The target is the phage gp6-like head-tail connector protein from Stutzerimonas.

Target sequence: MITVTEAKQHLRVMHALEDGLIQLYLDAATRHVEEYLGDDLPDPMPEPIQAAVLLLTADLYINRERQADRILYEGTAYTLLLAPYRSMAVL

Starting minibinder sequence: SKKYTFKQLMVMFANMQPAHRVAKEEFAKKDKEYEEAGGKFYNEYFKAKLSVEIIEKAMAGHIERMKEVDAEERAAAATGLN

Predicted structure:
Amino acid sequence: MITVTEAKQHLRVMHALEDGLIQLYLDAATRHVEEYLGDDLPDPMPEPIQAAVLLLTADLYINRERQADRILYEGTAYTLLLAPYRSMAVL
Amino acid sequence: SKKYTFKQLMVMFANMQPAHRVAKEEFAKKDKEYEEAGGKFYNEYFKAKLSVEIIEKAMAGHIERMKEVDAEERAAAATGLN
């Protein structure tokens, strides 16, 4: 699992003032990826899934002043990283 | 715990390369927009920059895992463990 310390290195955050908030974003991003894949994340977490979680965490953190009025970003890079791991749901 | 084979890791890597290209294209676009707007849209520029860096680090880590698994499979084949 990705730690707050690891996330902070990627986000270039050098202080501890927002550690609780960053942990909340990590948890939300991790849960979102689990829901997107339709299962618990593989253990150990493969690098492409780590990248996808960090992309979502970065989106949440950078836009933290606007969270209530926006949709969580699921860009093309995010979907390409997760494609090999996704369970197919046919409707 | 599940270990992936070298072949499986190669397939997983196949989507990291276009993800990297897409992130770099988005960064180039956001970087240009940021500079032309005199520093407006910093958050989009910075997010795009971090996205490229996140994917590059993940690709480097994935490549190192592929090298490790390749070596393990070659060693196992040489000793008859496979």

All structures and outcomes here are computed predictions, not laboratory measurements.

## Step 1: L50V

True or false: the binder mutation L50V would boost predicted affinity for the target. True, predicted affinity goes up, and V50 is carried forward.

In the binder's second helix, L50 rests against target L11 and R12, whereas the shorter valine meets target H10. Binder F46 also gains contact with target L11, while binder I55 loses target L81. A smaller nonpolar side chain may let this helix settle more comfortably.

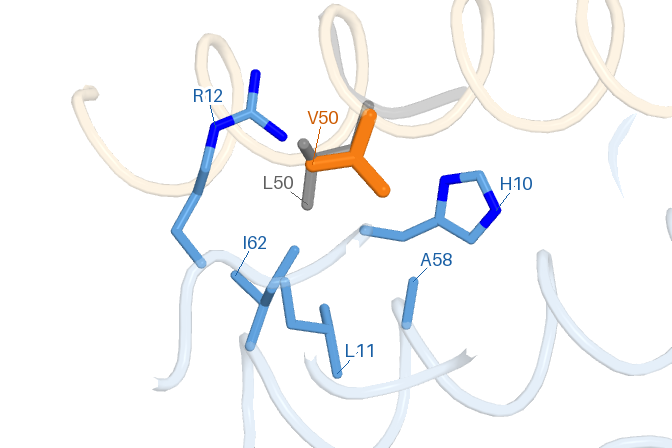
L50V near target H10, L11 and R12, with the old side chain gray, the new one orange and target residues blue. Only one of the repeated predictions is pictured each time, with dashes for its possible hydrogen bonds; a bond that most other predictions lack is treated as absent in the text.

## Step 2: H62K

How does H62K change predicted affinity? It lowers it sharply, so H62 stays.

In the best design so far, this second-helix histidine lies against target P48. With lysine, the binder cannot be placed reliably on the target. A flat ring may suit the proline better than a flexible, charged chain does.

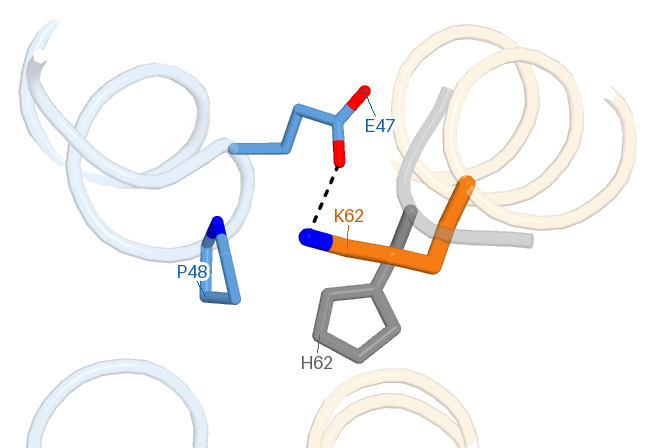
H62K beside target E47 and P48.

## Step 3: K47M

Is it true that K47M would leave predicted binding unaffected? Yes, essentially, and the mutation is not kept.

K47, in the binder's second helix, touches target I62 and forms a salt bridge with target D59, but also sits near the positive target R70. Methionine contacts target A58, D59 and I62 without a charge. Losing the attraction may offset relieving the repulsion.

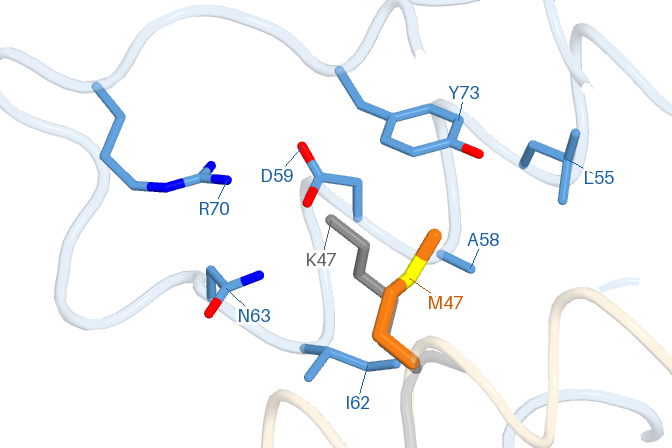
K47M among target A58, D59, I62 and R70.

## Step 4: K47L/K49L

Is the K47L/K49L variant predicted to bind more tightly than the best design so far? Yes, it is, and both mutations are carried forward.

These second-helix lysines each sit near a target arginine, K47 by R70 and K49 by R12. Binder L47 gives up the salt bridge and nestles against target A58, D59 and I62, while L49 only grazes target R12. Elsewhere, binder P18 gains target L80 and binder F46 loses target L11. Less repulsion and better packing are plausible causes, but neither mutation can be credited alone.

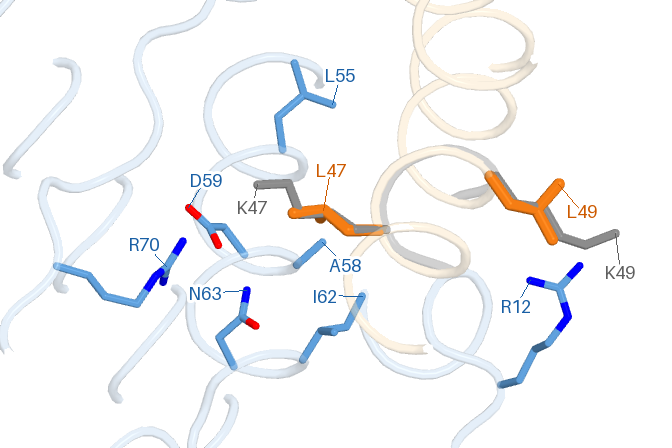
K47L/K49L with target R12, A58, D59, I62 and R70.

## Step 5: S51T

True or false: S51T would raise predicted affinity. False; it goes down, and S51 stays.

This second-helix serine hardly reaches target L55. Threonine's extra methyl group makes fuller contact, and binder F46 regains target L11. The added contacts do not explain the decline, though the branched side chain may fit this part of the helix poorly.

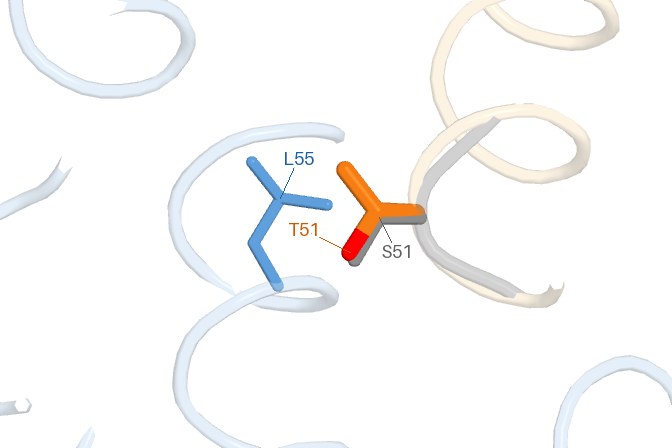
S51T next to target L55.

## Step 6: I54K

How does I54K change modelled affinity? It reduces it greatly, so I54 is retained.

From the binder's second helix, I54 fits among target H10, A51, L54 and L55. The lysine variant yields no trustworthy arrangement of the complex, probably because burying a charge in this largely nonpolar patch is costly.

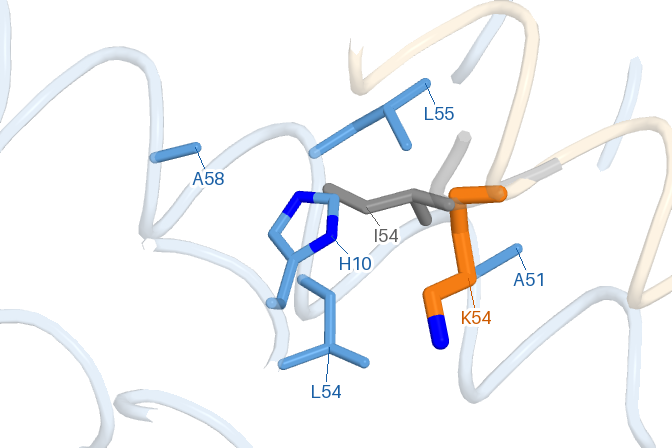
I54K among target H10, A51, L54 and L55.

## Step 7: I54Q

Is it true that I54Q would leave predicted binding unaffected? No, it drops steeply, and the mutation is discarded.

Glutamine faces the same target patch without a charge, yet the binder's placement is again uncertain. This suggests that even a neutral polar group is a poor replacement for isoleucine's hydrocarbon.

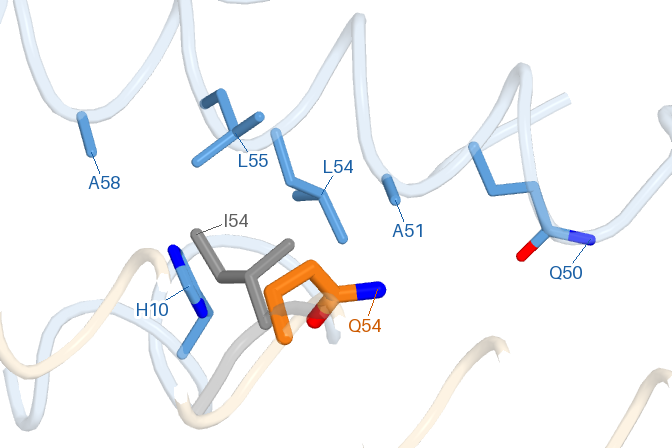
I54Q with target H10, Q50, A51, L54 and L55.

## Step 8: I54F

Is the I54F variant expected to bind more tightly than the best design so far? No; predicted binding is far weaker, and I54 stays.

Phenylalanine is nonpolar, but it too leaves no dependable model of the complex. Its rigid ring may be too large for the space beside target L54 and L55. Taken with lysine and glutamine, this implies that the site selects for shape as well as hydrophobicity.

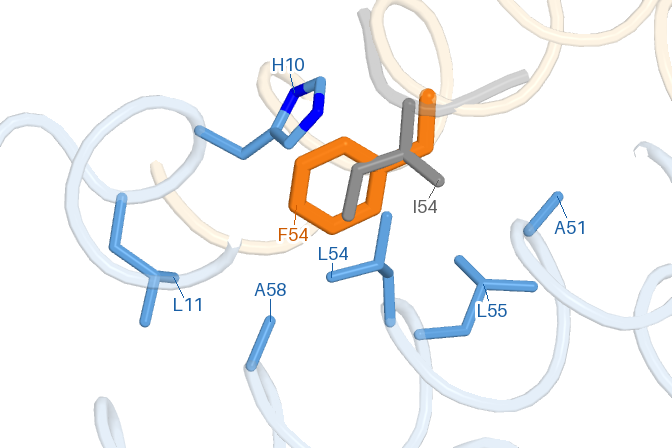
I54F near target H10, L11, A51, L54 and L55.

## Step 9: E53Y

True or false: E53Y would boost computed affinity. False; it falls, so E53 remains.

This second-helix glutamate forms a salt bridge with target R12. Tyrosine instead leans on target H10, and binder V50 loses its own contact with that histidine. The ring apparently fails to repay these losses.

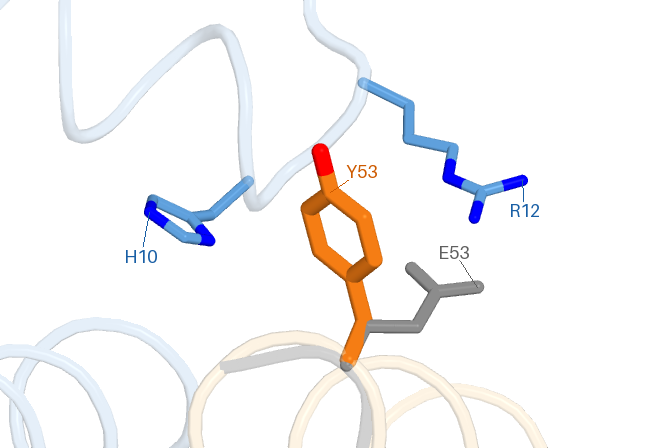
E53Y beside target H10 and R12.

## Step 10: M12A

How does M12A change predicted affinity? It raises it, and A12 is carried forward.

In the binder's first helix, methionine and alanine both touch target P84 and Y85, so the contacts alone do not explain the gain. Alanine favors helices and has no flexible chain to immobilize, which may make the same contacts cheaper to form.

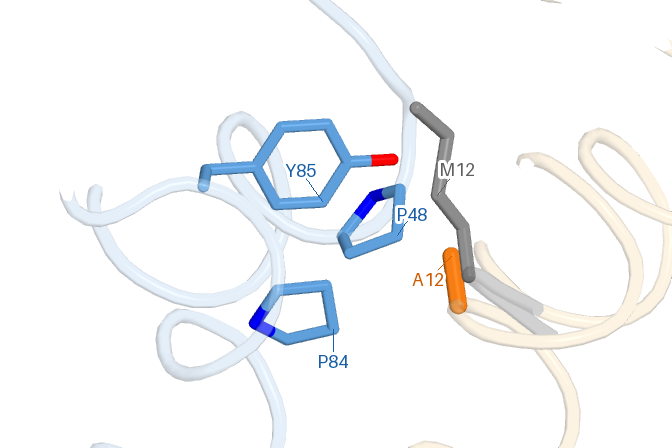
M12A with target P48, P84 and Y85.

## Step 11: E44D

Is it true that E44D would leave modelled binding unaffected? Yes, it is about the same, and E44 stays.

Both acids reach from the binder's second helix to form a salt bridge with target R66. The long, flexible arginine can presumably accommodate a partner that is one carbon shorter.

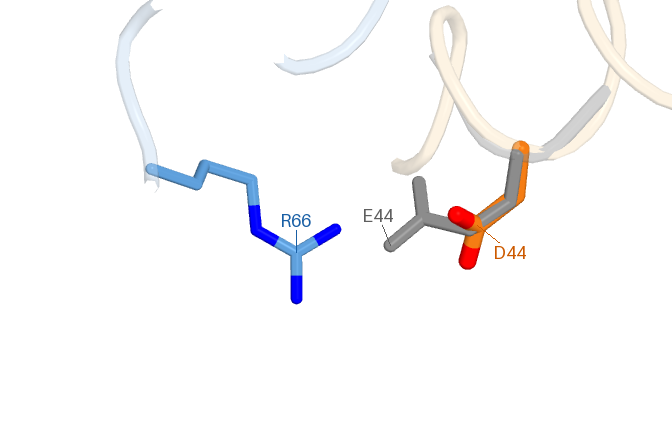
E44D next to target R66.

## Step 12: N15Y

Is the N15Y variant predicted to bind more tightly than the best design so far? No, predicted binding is essentially unchanged, so N15 is retained.

This first-helix asparagine touches target P84. Tyrosine spreads across target L80, A83 and P84, and binder I55 regains target L81. The broader contact brings no clear benefit, for reasons that are not evident.

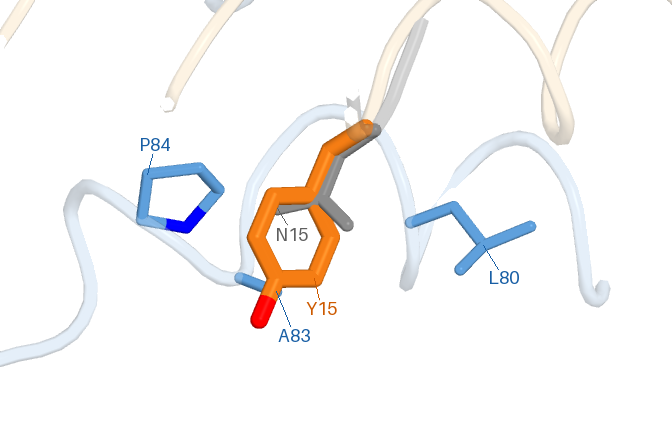
N15Y near target L80, A83 and P84.

## Step 13: P18L

True or false: P18L would increase predicted affinity. True, it goes up, and L18 is carried forward.

Both residues lie against target L80 from the binder's first helix, and with leucine, binder Y4 also reaches target P42. Proline lacks the backbone hydrogen that helices use for hydrogen bonding, so leucine may steady the helix while keeping a nonpolar contact.

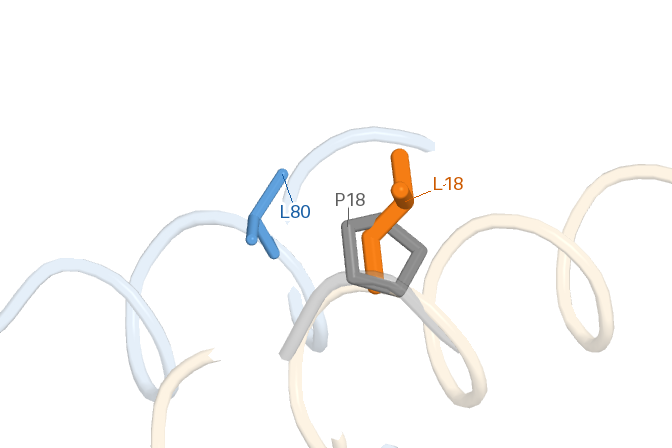
P18L beside target L80.

## Step 14: M16Y/L47R

How does M16Y/L47R change computed affinity? It lowers it severely, and neither mutation is kept.

In the binder's first helix, Y16 meets target P48 and L81, as methionine does. In the second, R47 forms a salt bridge with target D59 and still touches target I62, but loses target A58. Binder F46 regains target L11. Tyrosine may crowd its site, or arginine may fit less well than leucine, but their effects cannot be separated.

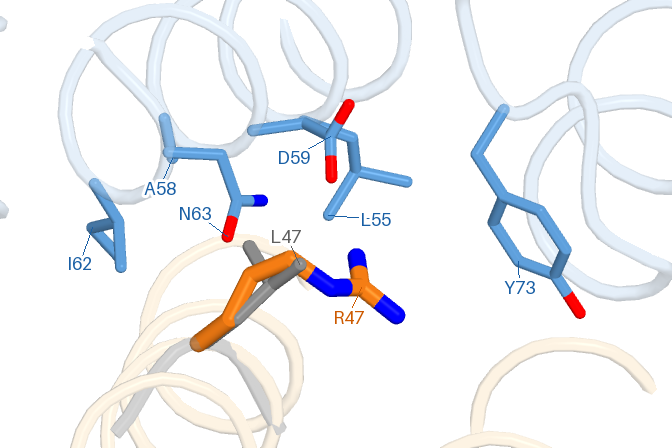
L47R among target A58, D59 and I62.

## Step 15: N15Y

Is it true that N15Y, now alongside binder L18, would leave predicted binding unaffected? Yes, essentially, and N15 again stays.

Here the asparagine donates a hydrogen bond to the backbone of target L80 and touches target P84. Tyrosine exchanges that bond for packing across target L80, A83 and P84, which appears to be an even trade.

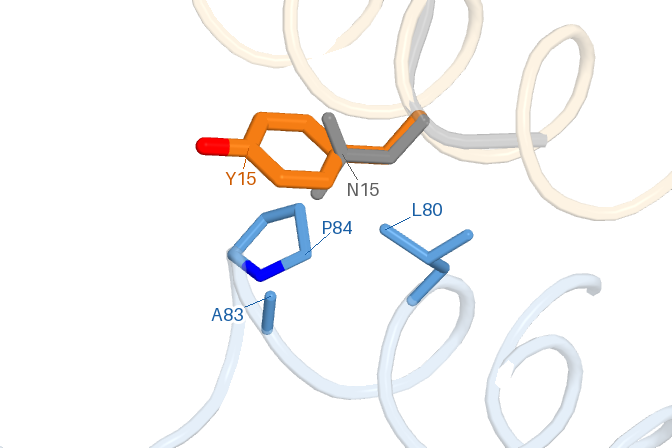
N15Y with target L80, A83 and P84.

## Step 16: M16L

Is the M16L variant expected to bind more tightly than the best design so far? No, predicted binding stays about level, and M16 remains.

Methionine extends from the binder's first helix to target P48 and L81, while leucine only brushes them. Close contact here seems dispensable, at least with a similarly sized nonpolar replacement.

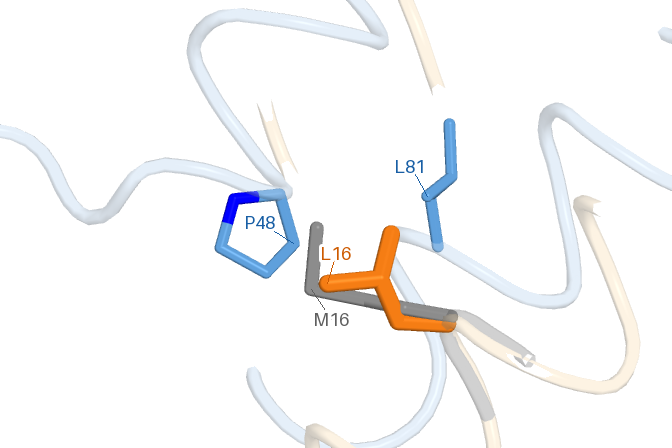
M16L near target P48 and L81.

## What the predictions favor

The best design overall carries M12A/P18L/K47L/K49L/L50V. It is predicted to bind far better than the starting design, and its interface is modelled with confidence.

Final sequence: SKKYTFKQLMVAFANMQLAHRVAKEEFAKKDKEYEEAGGKFYNEYFLALVSVEIIEKAMAGHIERMKEVDAEERAAAATGLN

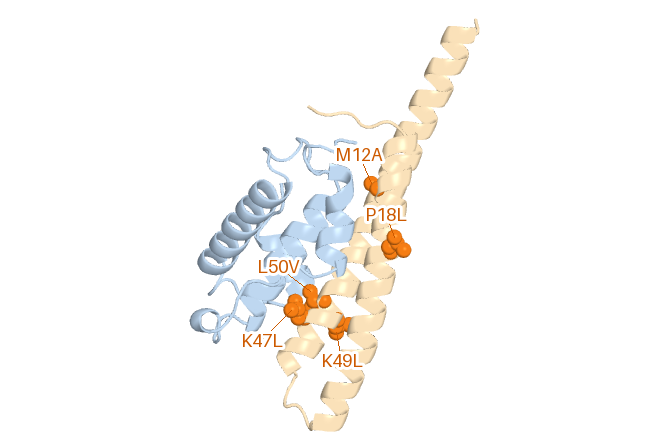
The whole final complex, with the target pale blue, the binder pale orange and side chains that differ from the start as orange spheres.

Along the binder's second helix, the predictions favor well-fitted nonpolar side chains: isoleucine at 54 against target H10, A51, L54 and L55, and valine at 50 beside target H10. Leucines at 47 and 49, taken together, are preferred to lysines near the target's arginines. Binder H62 is favored against target P48, while binder N43 and F46 meet target I62. Salt bridges accompany this packing, joining binder E53 to target R12, binder R65 to target E47, and either acid at binder position 44 to target R66.

Along the first helix, the predictions favor a small alanine at 12 against target P84 and Y85, leucine over proline at 18 against target L80, and methionine or leucine at 16. Position 15 accepts asparagine or tyrosine.

The binder changes they disfavor most are lysine, glutamine or phenylalanine at 54, lysine at 62, and the M16Y/L47R pair, followed by threonine at 51 and tyrosine at 53. Against this target, matching shape and charge appears to matter more than adding contacts.